Scientist: What surface does this nanobody cover on its target, a STAS/SEC14 domain-containing protein from Pseudoalteromonas?

The target sequence is: MKPHGISIGLSRVKSTFFIHIRAFGTLHHDDYEYMIPTIESALSEVKEPHLNVLIDITELDGWTMNAAWDDFKFGMKHRREFDKVAVICSLRWQKGVAQVSNWFMPGEIQSFDNHHDALVWLESQ

The starting binder is: QVQLVESGGGLVQPGGSLRLSCAASGFTFSDYFMTWVRQAPGKGPEWIATIYQDGDTLYADSTKGRFTISRDNAKNTLYLQMTSLKPEDTALYYCARLGYGTRDRPFTYYRGPGTQVTVSS

Computed backbone of the complex, before any changes:
């Protein structure tokens, strides 16, 4: 009854990928069924891809446990391909985002409360 | 309150084995996937292994084939069996429950104080 989903936009400049992800509602396994092959197909077209990601979770209500597992597996499989990950979220979530960057990701992860600041950071050198 | 307490660390020679345990309380253990992370002095944390509720597993490349993650849902306990230990495995080992939160609840991770593993020739 409640809408849920993951929207993906993809672009590539040479070997650098710009991925825009919006997640909303309570995510289920089937939301990842579409996301994962789309991203992995794009990554397979280049040797040593670089991944810049914008993730908007401002309308996210949560995950089922299967969806959380799918998210974790995907993130760990590709964690060394991430250059910058910008997460648009409320202030209440930002501590958790910081912990993820400290435990799992060698790339840069930052949180923002708006799209403009996130995009400016993603484009910076 | 979520509580995780690691044990089983110690001093071991290269090539040796250890089994780490993590006692969990304050949540329904069988409902969550669980993770081991380690941190060596002066380095950032390093993910080791994760186990899902049904026993499905994922391992970091650095420890694959040498370490085995397992769980006993009846005892609310997570395990890490380590074999073929090397000096580079020296670290403080933590268990963690990943916090996939809701919009109105903070996105948080829960971890224990850790147990020290020292591999010295």
């Amino acid at each position: 009854m409640k809408p849920h989903g993951i929207s993906i936009g993809l672009s590539r400049v040479k070997s650098t990928f710009f991925i825009h992800i919006r997640a909303f509602g309570t995510l289920h396994h089937d939301d990842y069924e579409y996301m994962i092959p789309t991203i992995e197909s794009a990554l397979s077209e280049v040797k040593e891809p670089h991944l810049n990601v914008l993730i908007d979770i401002t309308e996210l209500d949560g995950w089922t446990m299967n969806a959380a597992w799918d998210d974790f597996k995907f993130g760990m499989k590709h964690r060394r391909e991430f250059d910058k990950v910008a997460v648009i979220c409320s202030l209440r979530w930002q501590k958790g985002v910081a912990q993820v960057s400290n435990w799992f990701m060698p790339g840069e992860i930052q949180s923002f409360d708006n799209h403009h600041d996130a995009l400016v950071w993603l484009e910076s050198q | 309150q979520v509580q995780l307490v690691e044990s089983g660390g110690g001093l071991v020679q290269p090539g040796g084995s250890l089994r780490l345990s993590c006692a969990a309380s304050g949540f329904t253990f069988s409902d969550y996937f669980m993770t081991w992370v380690r941190q060596a002095p002066g380095k950032g944390p390093e993910w080791i292994a994760t186990i899902y509720q049904d026993g499905d597993t994922l391992y970091a490349d650095s420890t694959k084939g040498r370490f085995t993650i397992s769980r006993d849902n009846a005892k609310n306990t997570l395990y890490l069996q380590m074999t073929s230990l090397k000096p580079e495995d020296t670290a403080l080992y933590y268990c963690a429950r990943l916090g996939y939160g809701t919009r109105d609840r903070p996105f948080t991770y829960y971890r224990g104080p850790g147990t020290q593993v020292t591999v010295s020739s």

Colleague: It covers a mostly helical patch rich in aromatic side chains, including the target's Trp69, Phe72, Trp93, Trp103 and Phe104, along with the acidic Asp61 and Asp71. Numbering is sequential along each chain, with no antibody scheme. All structures and binding outcomes here are computed predictions, and none is measured.

Scientist: What happens in the first round, with Y109F in the binder's CDR3?

Colleague: It is predicted to bind far worse than the start, which remains the parent sequence. Tyr109 rests against the target's Gln99, Val100 and Trp103. Phenylalanine lacks only the hydroxyl, yet the variant cannot be placed reliably, so contacts do not explain the drop.

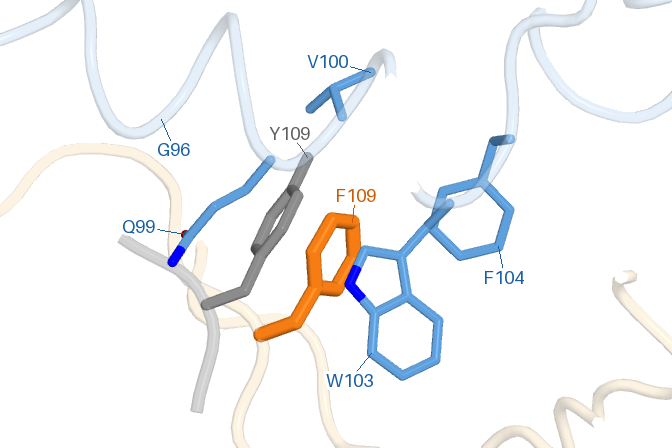
Y109F is shown with the old side chain gray, the new one orange, and target residues Gly96, Gln99, Val100, Trp103 and Phe104 blue. Only one of the repeated predictions is pictured each time, with dashes for its possible hydrogen bonds; some don't hold up in repeat predictions, and the text doesn't count them.

Scientist: What about Y52N+T102G?

Colleague: The pair comes out ahead in the prediction and becomes the parent sequence. In CDR2, Tyr52 touches the target's Met65, Asn66 and Trp69 and hydrogen-bonds to Asn66. The smaller asparagine keeps only Trp69, while the binder's Gln53 picks up Met65 and its Leu58 reaches Trp69. In CDR3, Gly102 gives up a backbone hydrogen bond to the target's Trp93. Smaller residues may let the loops settle differently, but neither mutation can be credited alone.

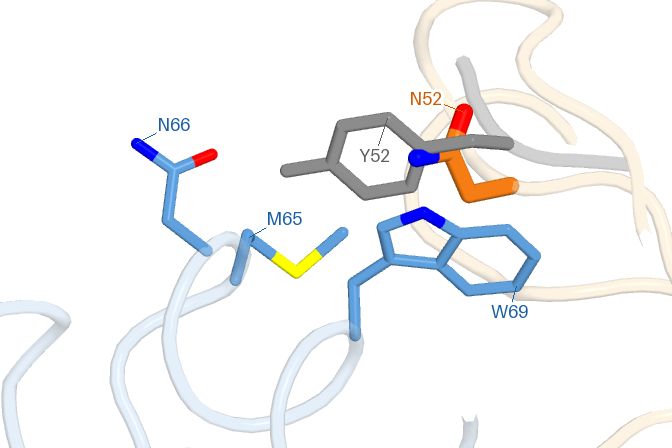
Y52N is shown with the target's Met65, Asn66 and Trp69.

Scientist: And T108N?

Colleague: It scores about level with the parent sequence and is not kept. Both polar side chains merely graze the target's Gln99, so this CDR3 position probably contributes little.

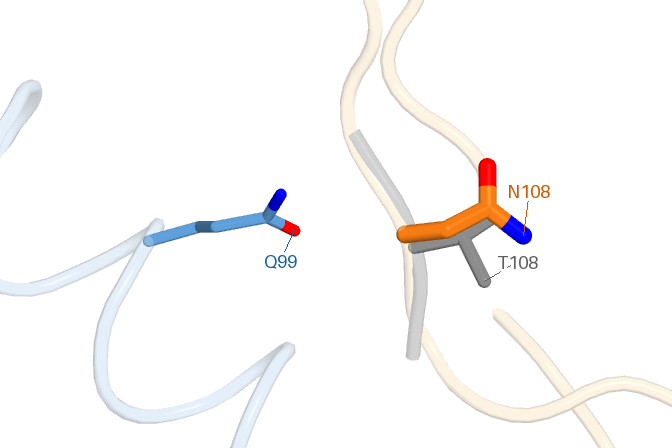
T108N appears beside the target's Gln99.

Scientist: How does Y109P fare?

Colleague: The prediction is essentially unchanged, and tyrosine stays. In this parent sequence, Tyr109 touches the target's Gln99, Trp103 and Phe104, with a backbone hydrogen bond to Gln99. Proline loses that bond and Phe104 but adds the target's Gly96. Framework contacts also rearrange, perhaps helping to compensate.

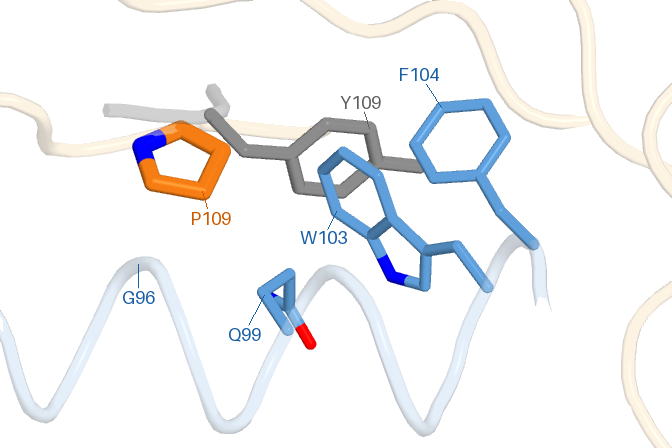
Y109P is shown with the target's Gly96, Gln99, Trp103 and Phe104.

Scientist: What does T35L+Y100F do?

Colleague: It scores far below the parent sequence. In CDR1, Thr35 meets the target's Phe104. In CDR3, Tyr100 lies against the target's Trp63, Ala68, Asp71 and Phe72, hydrogen-bonding to Asp71 and the Phe72 backbone. After the mutations, the binder shifts and neither new residue holds a steady contact. The missing hydroxyl, the bulkier leucine or both could be responsible.

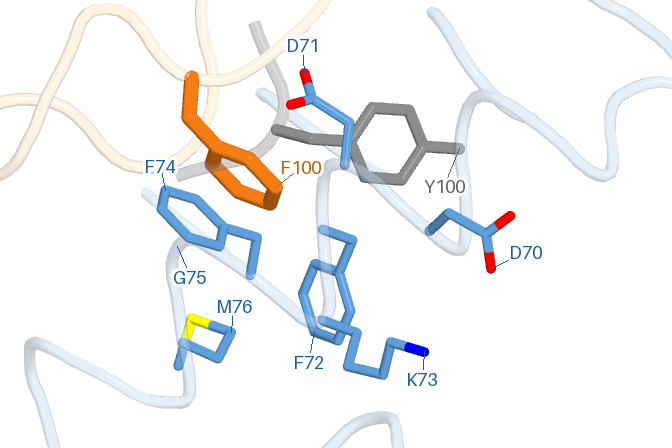
Y100F is shown near the target's Asp71, Phe72 and Met76, with the old binder laid onto the new pose.

Scientist: And the round with L58F+F107L?

Colleague: That variant is far inferior by the score. Leu58 in CDR2 spans the target's Trp69, Phe72, Lys73 and Met76, while Phe107 in CDR3 covers its Trp93, Gly96 and Val100. The replacements are still hydrophobic, which suggests that shape matters, but no dependable pose emerges and their effects cannot be separated.

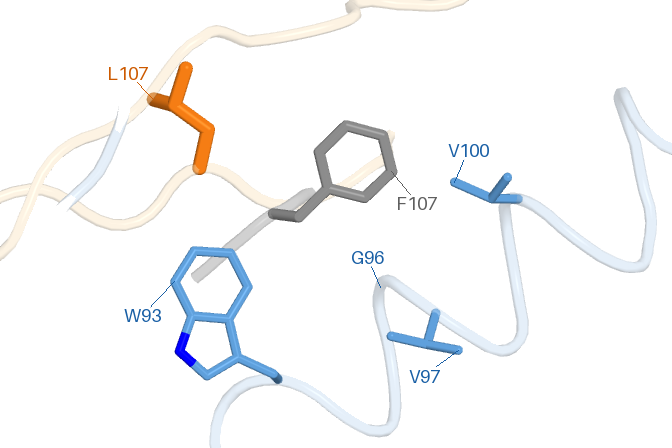
F107L is laid onto the earlier pose beside the target's Trp93, Gly96, Val97 and Val100.

Scientist: What about Y100I alone?

Colleague: It is predicted to bind worse. Isoleucine keeps only the target's Ala68, losing Trp63, Asp71, Phe72 and both hydrogen bonds. A short, branched hydrocarbon apparently cannot replace a ring that reaches aromatic neighbours and carries a polar tip.

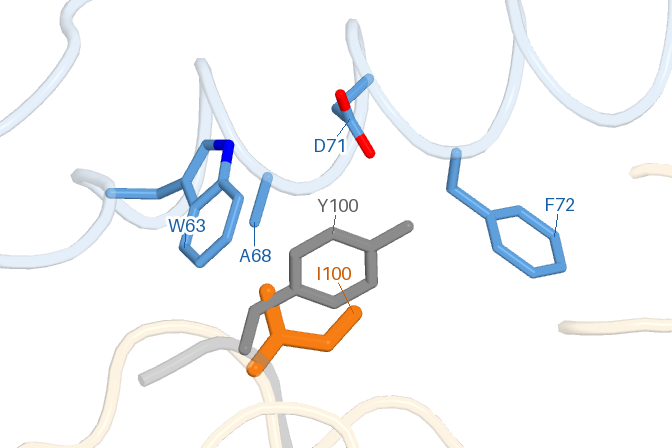
Y100I is shown with the target's Trp63, Ala68, Asp71 and Phe72.

Scientist: How does D56N compare?

Colleague: It roughly ties in the prediction, so the parent sequence stands. Either CDR2 residue leans on the target's Trp69, suggesting that the charge is dispensable. The binder's Arg103 gains a salt bridge to the target's Asp61, without an evident net benefit.

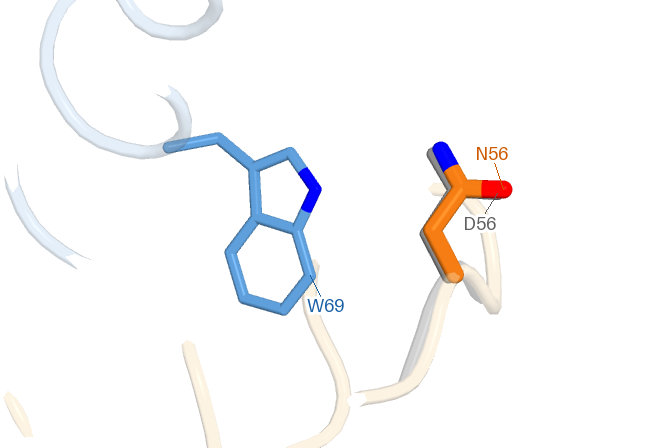
D56N appears beside the target's Trp69.

Scientist: What does Y109F do on the current parent sequence?

Colleague: Here it is predicted to bind better, and it is carried forward. The ring still touches the target's Gln99, Trp103 and Phe104, though the backbone hydrogen bond goes. Elsewhere, binder Pro45 reaches target Asn102, binder Trp47 forms a backbone hydrogen bond with target Trp103, and binder Arg103 gains the salt bridge to Asp61. These additions may explain the gain. The same mutation scores far below the start in the first round, so its effect depends on the surrounding sequence.

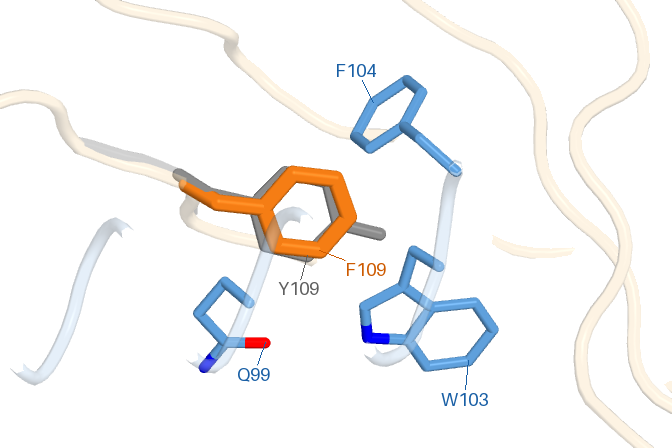
Y109F is shown with the target's Gln99, Trp103 and Phe104.

Scientist: And F33W?

Colleague: It comes out far behind the new parent sequence in the prediction. Phe33 in CDR1 sits against the target's Ala68 and Trp69. With tryptophan, the binder moves, the residue meets the target's Gln94 instead, and framework contacts with the target's Asn102 and Trp103 are lost. The larger ring may not fit the original space.

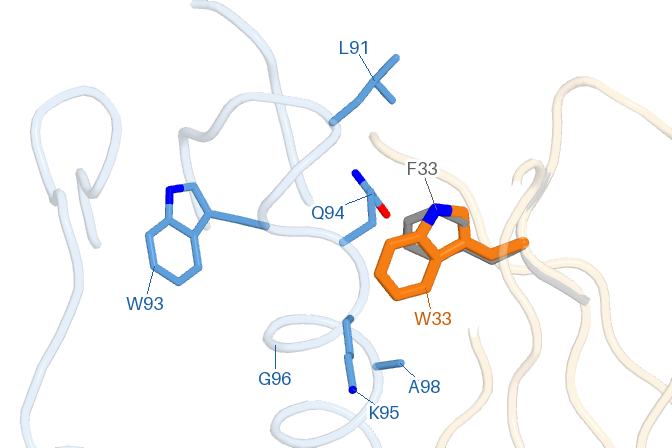
F33W is shown near the target's Trp93, Gln94 and Lys95, with the old binder laid onto the new pose.

Scientist: What happens with F33V+P106I?

Colleague: This pair scores far below the parent sequence. It removes the ring facing the target's Ala68 and Trp69, along with the CDR3 proline touching its Arg92 and Trp93. Lost packing or a looser loop is plausible, but there is no trustworthy pose to check either idea.

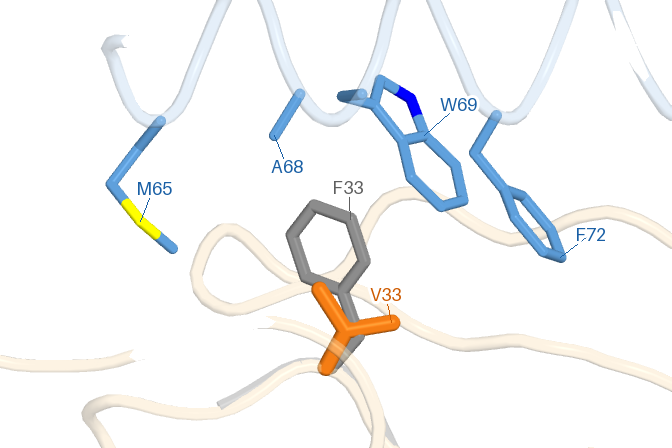
F33V is laid onto the earlier pose beside the target's Met65, Ala68, Trp69 and Phe72.

Scientist: How about N52D?

Colleague: By the score, it is far inferior. Aspartate keeps asparagine's contact with the target's Trp69 and even adds a hydrogen bond to it. However, the binder's Trp47, Tyr100 and Arg103 each lose a hydrogen bond to the target's backbone. The local gain seems to be outweighed across the interface.

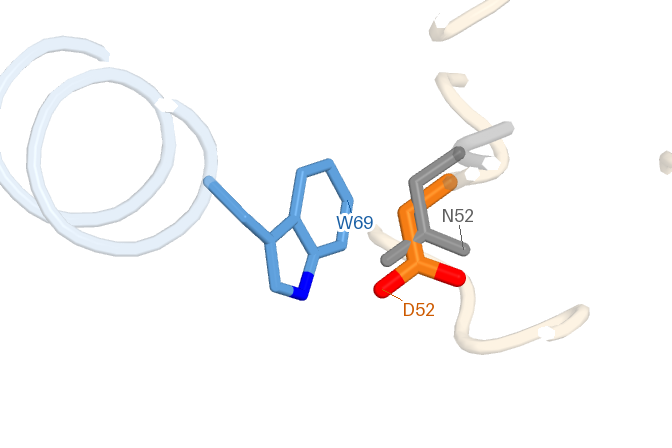
N52D appears beside the target's Trp69.

Scientist: And N52S?

Colleague: Serine is also predicted to bind far worse. It still touches the target's Trp69, but binder Trp47 loses its bond to target Trp103, and binder Tyr100 loses its packing against Asp71 and its bond to Phe72. Serine is neutral, so charge alone cannot explain both results. Asparagine may help position the wider interface.

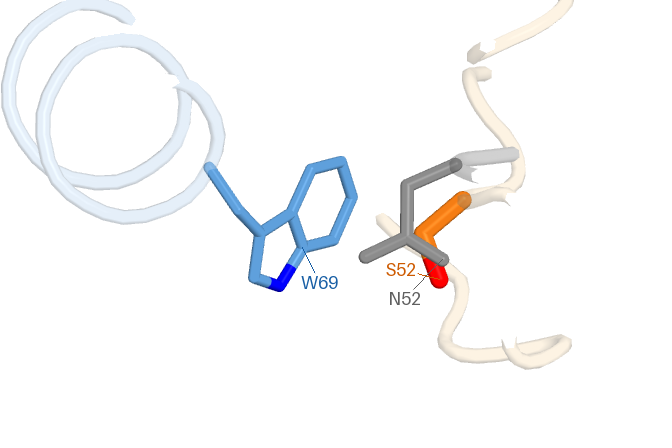
N52S is shown with the target's Trp69.

Scientist: What does T35S+N52W give?

Colleague: The prediction puts it far behind. Ser35 only brushes the target's Phe72 and Phe104, and Trp52, despite its size, hardly reaches Trp69. The binder shifts, and its Gln53 and Asp56 lose the target's Met65 and Trp69, respectively. Either mutation could be the cause.

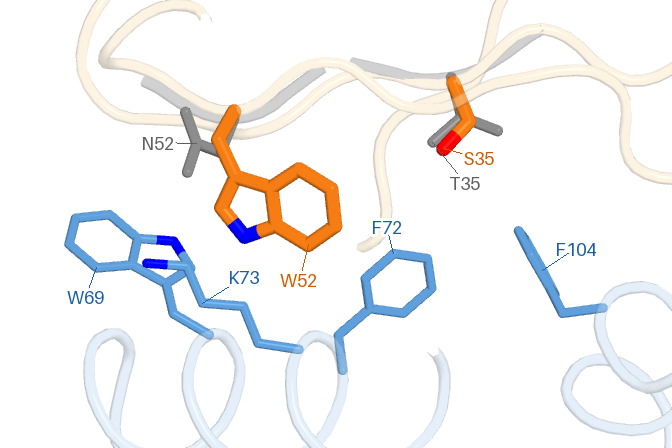
T35S+N52W is shown with the target's Trp69, Phe72, Lys73 and Phe104, with the old binder laid onto the new pose.

Scientist: And T50G+G101F?

Colleague: It scores below the parent sequence. Thr50 in CDR2 rests on the target's Trp69 and Phe72, whereas glycine only skims Trp69. In CDR3, position 101 makes little contact either way, with phenylalanine just grazing the target's Trp63. The pair seems to give up useful packing for little return, though neither mutation is tested alone.

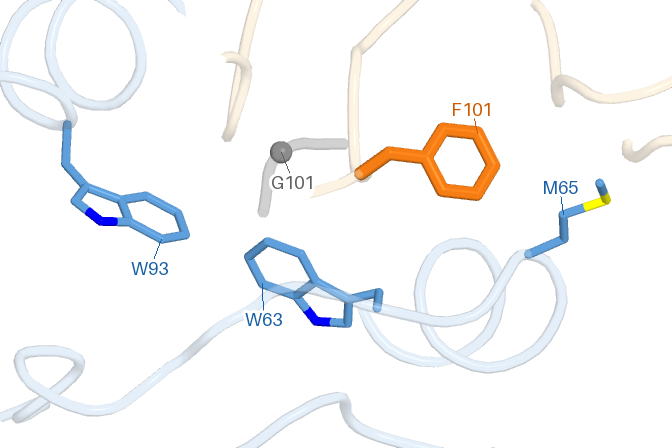
G101F is shown with the target's Trp63, Met65 and Trp93.

Scientist: Which design ranks highest overall?

Colleague: The one carrying Y52N+T102G+Y109F. It is predicted to bind far better than the start, with a confidently modelled interface.

Its sequence is: QVQLVESGGGLVQPGGSLRLSCAASGFTFSDYFMTWVRQAPGKGPEWIATINQDGDTLYADSTKGRFTISRDNAKNTLYLQMTSLKPEDTALYYCARLGYGGRDRPFTFYRGPGTQVTVSS

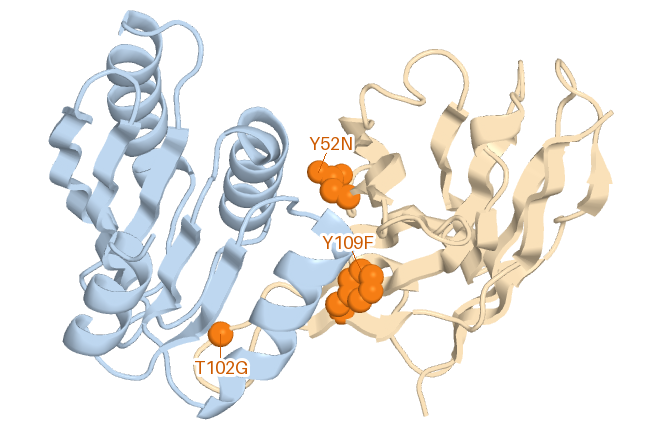
The final complex shows the target in pale blue, the binder in pale orange, and side chains that differ from the start as orange spheres.

Scientist: So what does this target want from a binder?

Colleague: The predictions favor closely fitted, largely hydrophobic cover for its aromatic helices. The binder's Phe33, Thr50 and Leu58 surround the target's Trp69, and its Pro106 and Phe107 cover Trp93. Its Trp47 and Phe109, with nearby framework residues, engage the target's Trp103 and Phe104. Phenylalanine at 109 is favored only with Y52N+T102G in place.

Among the binder's polar residues, the predictions favor asparagine at 52 and tyrosine at 100, which combines packing with hydrogen bonds, while Arg103 pairs with the target's Asp61. Binder positions 56 and 108 tolerate asparagine.

The predictions disfavor tryptophan at 33, aspartate or serine at 52 and isoleucine at 100. Resizing binder residues 35, 50, 58, 106 or 107 also looks risky, although that evidence comes only from paired mutations.